The nanobody covered a face of the DNA-binding transcriptional regulator BolA, from Alphaproteobacteria, where a helix lies beside a strand and its neighboring loops. CDR1 and CDR2 sat mostly along the helix, while CDR3 reached across to the strand. All structures and binding outcomes here were predicted by computer, and none was measured at the bench.

BolA sequence: MNESTIYKKLNDYLSPSFLKVVNESDKHANHKGSPGTGNSHFYVEIQSKELTKISRLDGQRKIFKILEKEMKEGIHALSIKIIY

Starting nanobody: EVQLVESGGGLVQPGGSLRLSCAASGFTISNYVMSWVRQAPGKGLEWIGRILLVDIINYNPSLKSLVTISRDNSKNTLYLQMNSLRAEDTATYYCARIPQDDITISYDSFDYDYWGQGTTVTVSS

Co-folded model of the target and the binder:
């Protein structure tokens, strides 16, 4: 559930030409109502040939599927920007 | 026009079960991340869970054993099945839609672009 794991999975599955994964779990992003764990907000910015061939929604579906374990383990928030 | 209409609330005895529905119109429900949220009388909003663009569902850990979220795309409808209901589950239950451009939600953030009017569940002898 850290940015390295997300980066590695997206890199391995999608072979992107650009990949940025940012852990945005500072005190401004998730301090309210959280039990104070390392549960995190992640921002993903990605460009890959595979993703440019499909709709944004299908691209987001693919990313959620690749990260299924991480999403089930309680990524608190995931923001996705696909670069075309 | 985007609308969300919850239904299925009512009076139920402790230990009972209830299925709530959220009928969506003006958009395709499977293209959005959707959440259930509730508000007990005199209390703040409590997040119940969300269903992603794929069939991945996240629940509030404190409610996980009591609830099941599902989606029927052919009816453009989201469901909340509640079992083993207790008096503390008395609340107004809302469904809500997360904006499409970014898929972000936190347990303590209610950044939704559309909400239903709510359906009230009362658990009482």
């Amino acid at each position: 559930m850290n940015e390295s794991t997300i980066y590695k999975k997206l890199n391995d599955y999608l072979s992107p030409s650009f990949l940025k994964v940012v852990n945005e779990s500072d005190k401004h992003a998730n301090h309210k109502g959280s039990p104070g764990t390392g549960n995190s907000h992640f921002y993903v910015e990605i460009q890959s040939k595979e993703l440019t061939k499909i709709s944004r929604l299908d691209g987001q579906r693919k990313i959620f599927k690749i990260l299924e374990k991480e999403m089930k383990e309680g990524i608190h928030a995931l923001s996705i920007k696909i670069i075309y | 026009e985007v609308q969300l209409v919850e239904s299925g609330g009512g009076l139920v005895q402790p230990g009972g079960s209830l299925r709530l529905s959220c009928a969506a119109s003006g958009f395709t429900i499977s293209n959005y991340v959707m959440s259930w949220v509730r508000q007990a009388p005199g209390k703040g909003l409590e997040w119940i869970g969300r269903i992603l663009l794929v069939d991945i569902i996240n629940y509030n850990p404190s409610l996980k054993s009591l609830v099941t979220i599902s989606r029927d795309n052919s009816k453009n409808t989201l469901y909340l099945q509640m079992n083993s209901l207790r008096a503390e589950d008395t609340a107004t239950y809302y469904c809500a839609r997360i904006p499409q451009d970014d898929i972000t939600i936190s347990y303590d953030s209610f950044d939704y672009d559309y909400w239903g009017q709510g359906t009230t569940v009362t658990v009482s002898s």

Numbering is sequential along each chain rather than by an antibody scheme, and every mutation is in the nanobody.

## Step 1: p.Val54Ile and p.Tyr107Asp

Val54 in CDR2 rested against BolA's Arg61, while Tyr107 in CDR3 lay against BolA's His76 and made a backbone hydrogen bond to it. The pair came out ahead of the starting design in the prediction and became the running best.

Ile54 reached the target's Phe64 as well as Arg61, and Asp107 hydrogen-bonded to His76 through its side chain. Fuller coverage of the helix and a carboxylate partner for the histidine could each have helped.

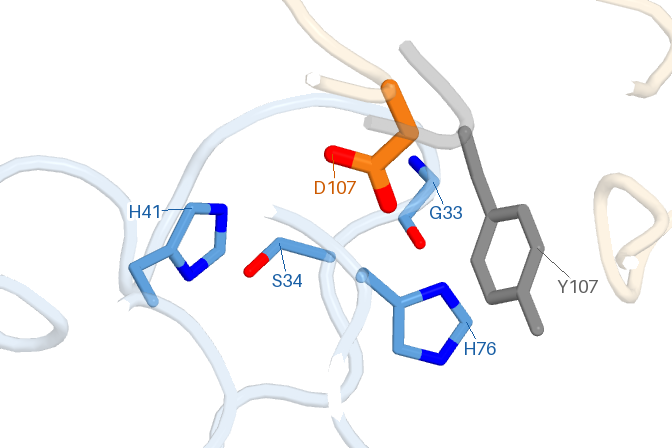
Close-up of p.Tyr107Asp, with the old side chain gray, the new one orange, and BolA's Gly33, Ser34, His41 and His76 blue. Only one of the repeated predictions is pictured each time, with dashes for its possible hydrogen bonds; only those that persist from model to model count as bonds in the text.

## Step 2: p.Ile54Val and p.Thr104Ile

Ile54 covered BolA's Arg61 and Phe64, and Thr104 in CDR3 hydrogen-bonded to Ser79 on the target strand. This variant scored below the running best and was dropped.

Val54 no longer reached Phe64, and Ile104 only grazed BolA's Leu78 and Ser79. Isoleucine has no hydroxyl to offer the serine, which probably cost something, though the shorter side chain at 54 may share the blame.

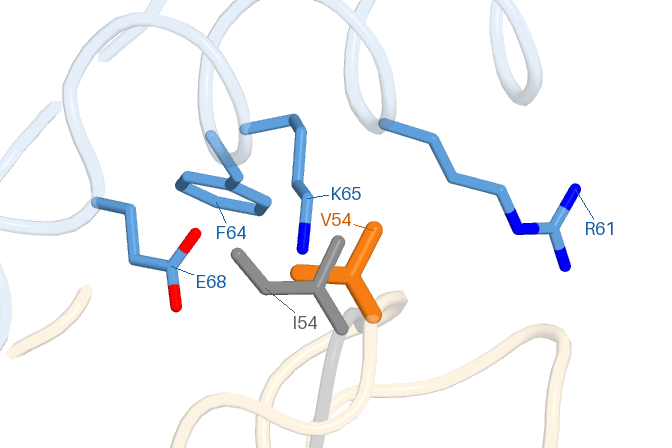
The p.Ile54Val mutation beside BolA's Arg61, Phe64, Lys65 and Glu68.

## Step 3: p.Asn31Leu and p.Ile54Met

In CDR1, Asn31 touched BolA's Leu57 and hydrogen-bonded to Arg61, which Ile54 also contacted along with Phe64. The modelled interaction got far weaker, and neither mutation was kept.

The nanobody could not be placed reliably, so its new contacts were unknown. Leucine cannot replace the amide's hydrogen bond, and flexible methionine may have fitted the helix less well than isoleucine.

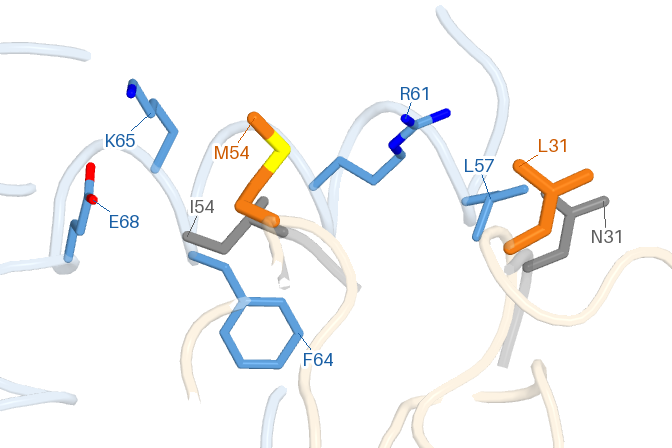
Mutations p.Asn31Leu and p.Ile54Met with BolA's Leu57, Arg61 and Phe64.

## Step 4: p.Leu53Asn and p.Ile54Arg

Leu53 in CDR2 nestled among BolA's Leu57, Gln60, Arg61 and Phe64, sharing the last two with Ile54. The double mutant fell far behind in the prediction and was discarded.

No dependable binding geometry emerged. Two polar replacements likely dismantled a hydrophobic patch, and Arg54 would also have brought a positive charge close to the target's Arg61.

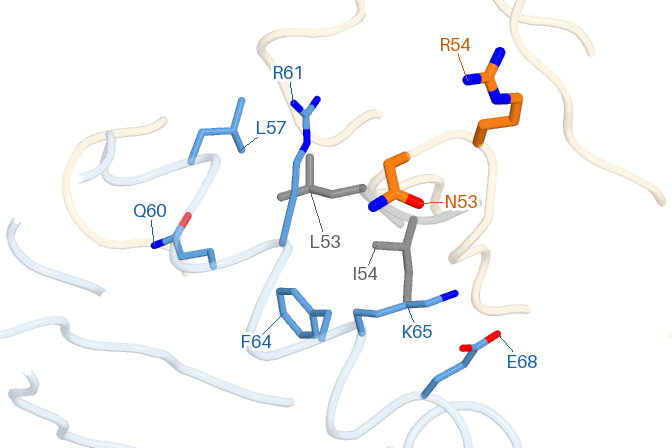
Mutations p.Leu53Asn and p.Ile54Arg with BolA's Leu57, Gln60, Arg61 and Phe64.

## Step 5: p.Asp107Gln and p.Asp108Ser

Asp107 hydrogen-bonded to BolA's His76, and its CDR3 neighbor Asp108 leaned on His31 in a target loop. The variant underperformed in silico, so both aspartates stayed.

Gln107 and Ser108 each just brushed His76, and the nanobody's Ile103 lost contact with BolA's Phe64. The missing hydrogen bond or the removal of two negative charges could have been responsible.

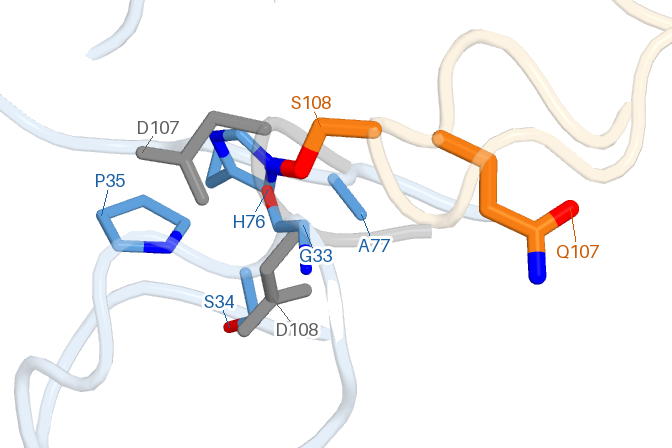
Mutations p.Asp107Gln and p.Asp108Ser near BolA's Pro35, His76 and Ala77, with the old binder laid onto the new pose.

## Step 6: p.Asn58Phe

Asn58 in CDR2 hydrogen-bonded to the backbone of BolA's Met71, near the end of the helix. This single mutant was predicted to bind far more weakly and was set aside.

Its position on the target was too uncertain to assign contacts. A phenyl ring cannot make the amide's hydrogen bond, and it was plausibly too bulky for a site so close to the target backbone.

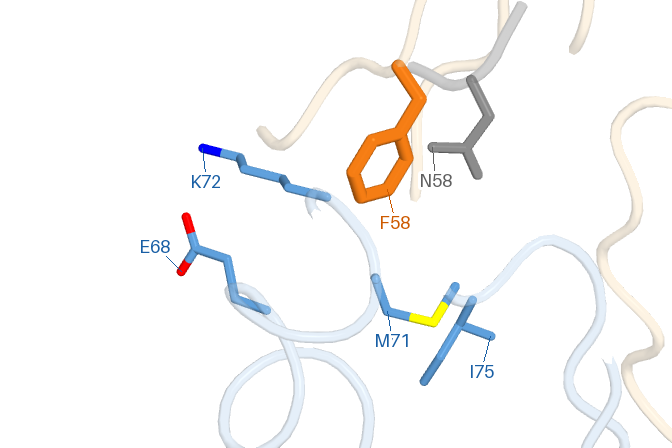
The p.Asn58Phe mutation with BolA's Glu68, Met71, Lys72 and Ile75.

## Step 7: p.Leu53Lys and p.Ile105Trp

Leu53 sat on BolA's helix between Leu57 and Phe64. Ile105 in CDR3 touched the target's Phe64 and Leu78, pairing backbone to backbone with the latter. The combination scored far below the running best, which stood.

There was no trustworthy pose to inspect. Lysine may have put a charge where nonpolar packing was needed, and tryptophan may have crowded the strand pairing.

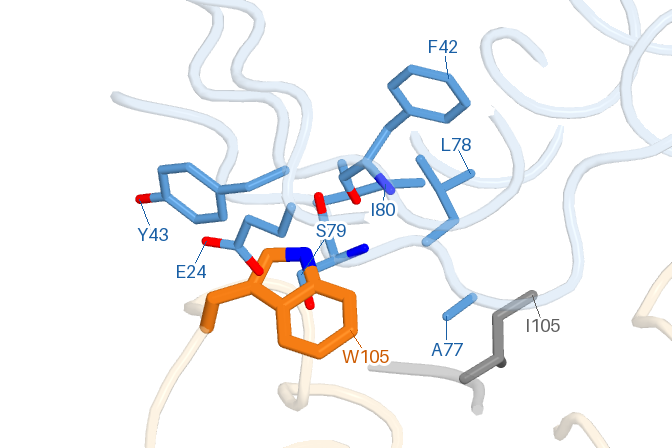
The p.Ile105Trp mutation near BolA's Phe42, Leu78 and Ile80, with the variant laid onto the earlier design's pose.

## Step 8: p.Asp108Leu

Asp108 lay against BolA's His31. With leucine there, the modelled interaction got weaker, and aspartate was retained.

Leu108 made only glancing contact with the target's His31, Lys32 and Ser34. This polar loop apparently offered little for a hydrophobic side chain to bury itself against.

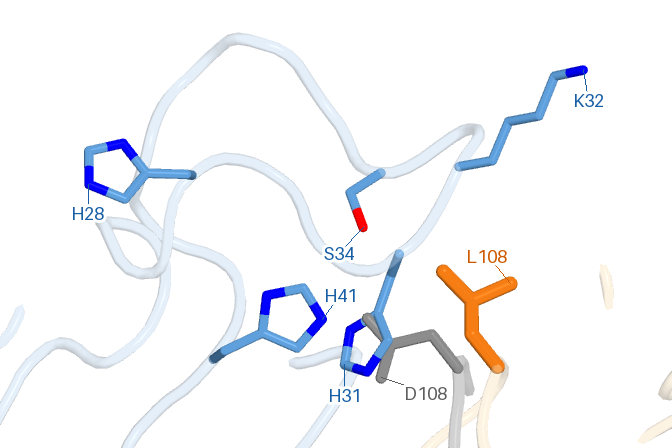
The p.Asp108Leu mutation with BolA's His31, Lys32 and Ser34.

## Step 9: p.Asp102Arg and p.Asp108Thr

Asp102 in CDR3 formed a salt bridge with BolA's Arg56 and touched Lys81, while Asp108 met the target's His31. The variant underperformed by a wide margin in silico and was not kept.

Neither new residue held a consistent contact with BolA. Reversing the charge beside two basic target residues was a likely cause, though its effect could not be separated from that of Thr108.

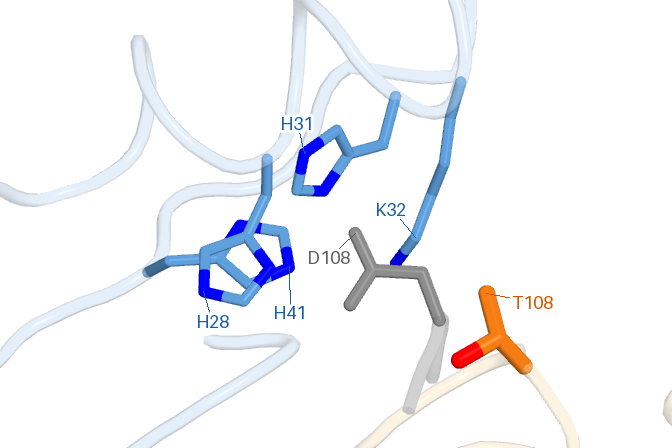
The p.Asp108Thr mutation with BolA's His28, His31, Lys32 and His41.

## Step 10: p.Arg50Leu and p.Ile103Ala

Arg50 in CDR2 hydrogen-bonded to the backbone of BolA's Ile75 and His76. Ile103 in CDR3 fitted against the target's Gln60, Phe64 and Ile80, and paired with the Ile80 backbone. Predicted binding was far weaker, leaving the running best unchanged.

The complex could not be modelled with confidence. Leucine cannot donate arginine's hydrogen bonds, and alanine probably left a gap between the target's helix and strand.

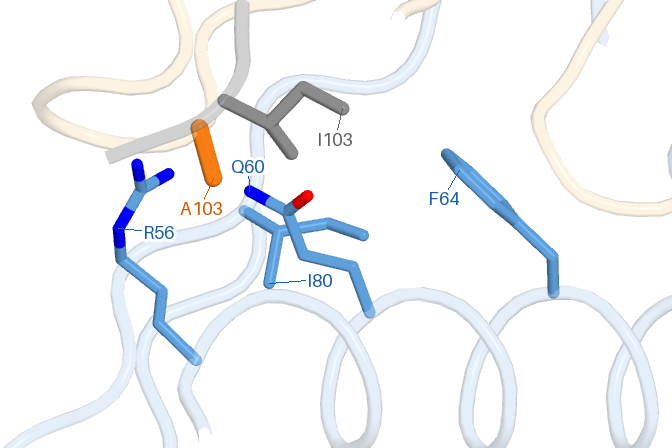
The p.Ile103Ala mutation with BolA's Arg56, Gln60, Phe64 and Ile80.

## Step 11: p.Ile105Val and p.Asp107Tyr

Ile105 contacted BolA's Phe64 and paired with Leu78, and Asp107 hydrogen-bonded to the target's His76. These mutations came out behind in the prediction and were dropped.

Val105 lost both the packing and the backbone pairing, merely skimming BolA's His76 and Ala77. Tyr107 still hydrogen-bonded to His76, but carried no charge. Either a looser hold on the strand or the missing carboxylate could have mattered.

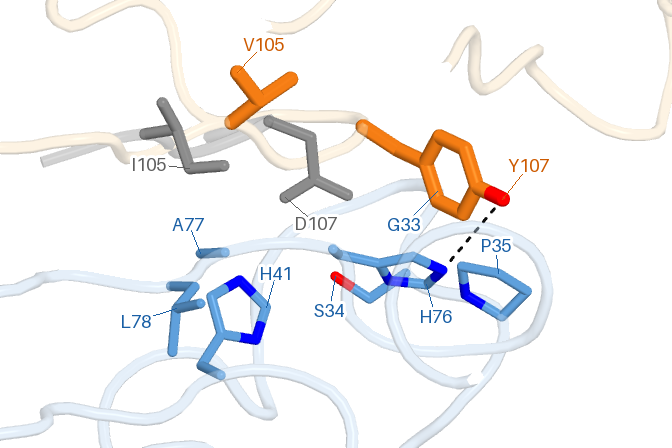
Mutations p.Ile105Val and p.Asp107Tyr with BolA's His76, Ala77 and Leu78.

## Step 12: p.Thr104Val and p.Asp107Leu

Thr104 and Asp107 made side-chain hydrogen bonds to BolA's Ser79 and His76, respectively. The variant scored below the running best and went no further.

Val104 scarcely reached the target's Leu78 and Ser79. Leu107 stayed against His76, but bonded to it only backbone to backbone. The replacements roughly preserved size, which suggested that polarity mattered at one or both sites.

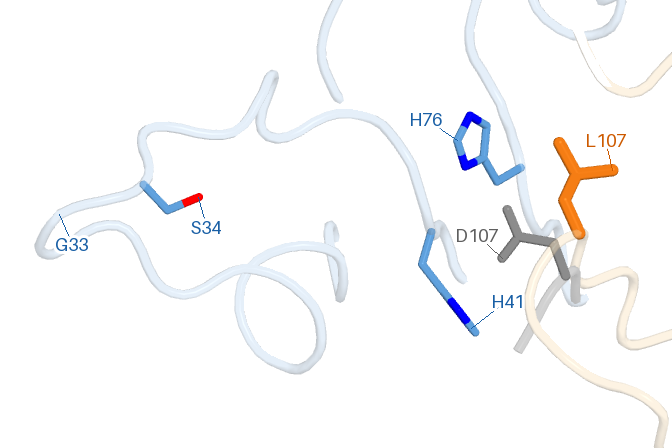
The p.Asp107Leu mutation with BolA's Gly33, Ser34, His41 and His76.

## Step 13: p.Leu52Asp and p.Ile56Val

In CDR2, Leu52 touched BolA's Met71, and Ile56 lay along the target's Glu68 and Lys72. The pair outperformed the running best in silico and replaced it.

Asp52 now sat against BolA's Phe64, and Val56 kept both of its predecessor's partners. The nanobody's Leu53 gained a backbone hydrogen bond to Arg61, while its Arg50 and Asp101 lost bonds to BolA's Ile75 and Gln60, respectively. These contacts did not clearly explain the gain, although extra negative charge may have suited the largely basic helix.

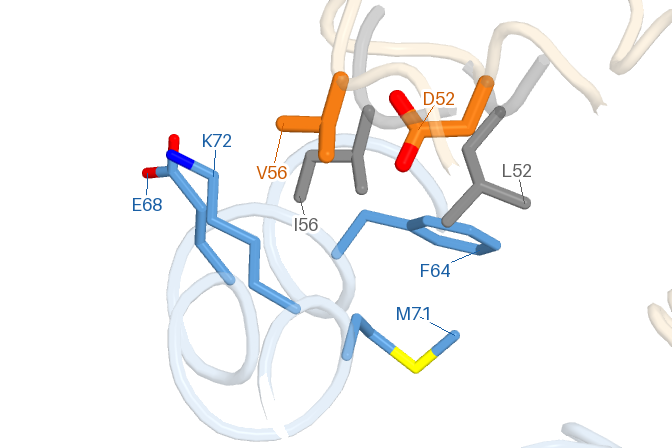
Mutations p.Leu52Asp and p.Ile56Val with BolA's Phe64, Glu68, Met71 and Lys72.

## Step 14: p.Arg50Met and p.Ile54Tyr

By now Arg50 only brushed BolA's Met71, Ile75 and His76, whereas Ile54 spanned the target's Arg61, Phe64, Lys65 and Glu68. The modelled interaction became much weaker, and both mutations were rejected.

No reliable arrangement of the complex was found. Tyrosine may have been too large for the space on the helix, or Arg50 may have mattered more than its light contacts implied.

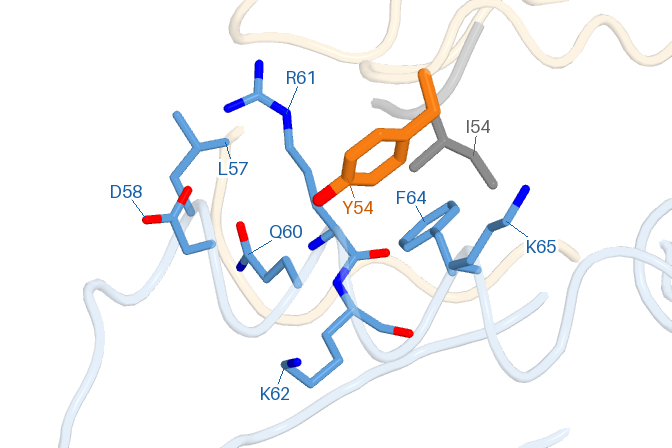
The p.Ile54Tyr mutation near BolA's Arg61, Phe64 and Lys65, with the variant laid onto the earlier design's pose.

## Step 15: p.Asn31Asp

Asn31 still rested on BolA's Leu57 and hydrogen-bonded to Arg61. The mutant was predicted to bind more tightly and became the running best.

Asp31 kept the Leu57 contact and formed a salt bridge with Arg61. Elsewhere, the nanobody's Val56 picked up BolA's Met71, and its Leu53 lost the backbone bond to Arg61. Because aspartate has nearly the shape of asparagine, charge pairing was the likeliest source of the gain.

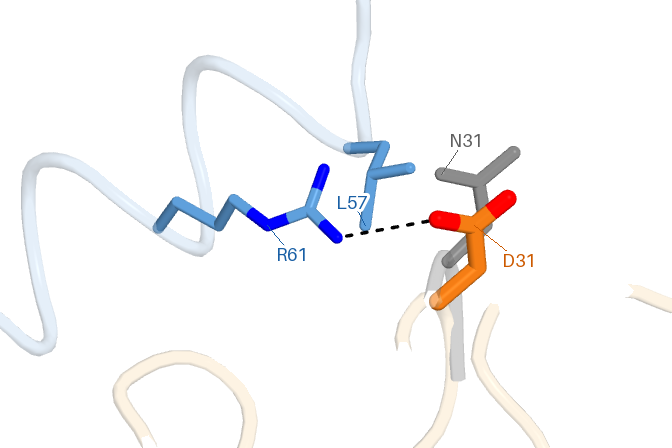
The p.Asn31Asp mutation with BolA's Leu57 and Arg61.

## Step 16: p.Asp107Tyr

Asp107 held BolA's His76 through both backbone and side-chain hydrogen bonds. Restoring the original tyrosine put the design far behind in the prediction, so aspartate remained.

Tyr107 touched His76 but made neither bond, and the nanobody's Ile103 and Ile105 lost their packing against BolA's Ile80 and Leu78. A small acidic residue here seemed to help seat CDR3 along the strand, which suggested that Asp107 had contributed to the gain in step 1.

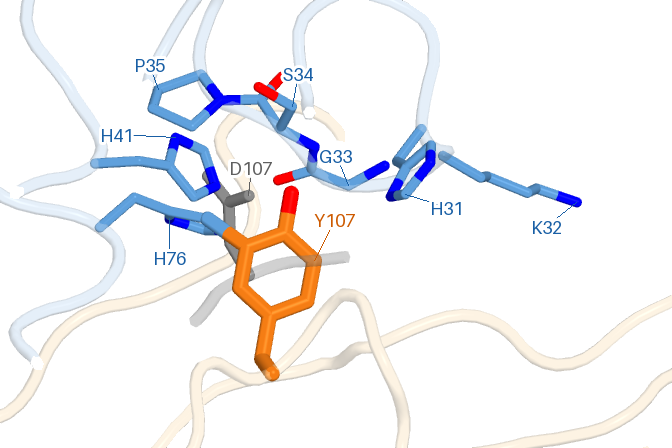
The p.Asp107Tyr mutation near BolA's Ser34, His41 and His76, with the old binder laid onto the new pose.

## The best design

The design from step 15 was the overall best, and it scored far above the starting nanobody in the prediction. It carried p.Asn31Asp, p.Leu52Asp, p.Val54Ile, p.Ile56Val and p.Tyr107Asp, and its interface was modelled with confidence.

Final nanobody: EVQLVESGGGLVQPGGSLRLSCAASGFTISDYVMSWVRQAPGKGLEWIGRIDLIDVINYNPSLKSLVTISRDNSKNTLYLQMNSLRAEDTATYYCARIPQDDITISDDSFDYDYWGQGTTVTVSS

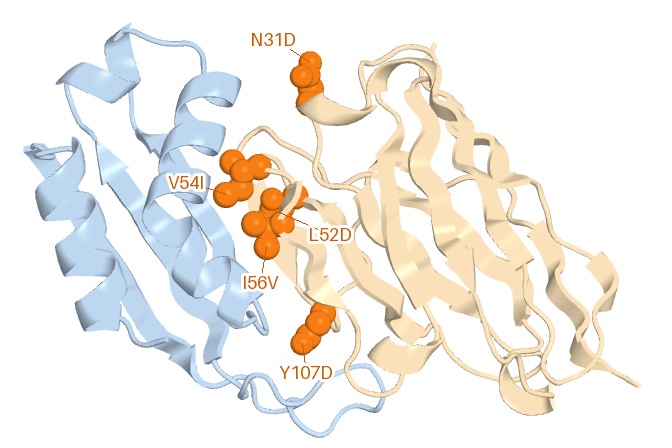
The whole final complex, with BolA pale blue, the nanobody pale orange, and side chains that differ from the start as orange spheres.

## What BolA wants from a binder

Along the target's helix, the predictions favored aliphatic side chains at nanobody positions 53 and 54, with leucine and isoleucine covering BolA's Arg61 and Phe64. Polar anchors flanked that patch, each supported by a single mutation: Asp31 paired with the target's Arg61, and Asn58 bonded to its Met71 backbone. The nanobody's Asp52 and Val56 were favored together, but never tested apart.

Along the strand, the favored CDR3 used Ile103 and Ile105 to pair with BolA's backbone and pack against Phe64, with Thr104 offering a hydroxyl to the target's Ser79. Single mutations supported aspartate at 107, facing BolA's His76, and at 108, although the latter ended up near the like charge of BolA's Asp26.

The predictions argued against swapping polar anchors for hydrophobic or aromatic residues. On the weaker evidence of paired mutations, they also disfavored polar or bulky residues at 53 and 54, resizing the isoleucines at 103 and 105, replacing the nanobody's Arg50, and bringing positive charge near BolA's Arg56, Arg61 or Lys81.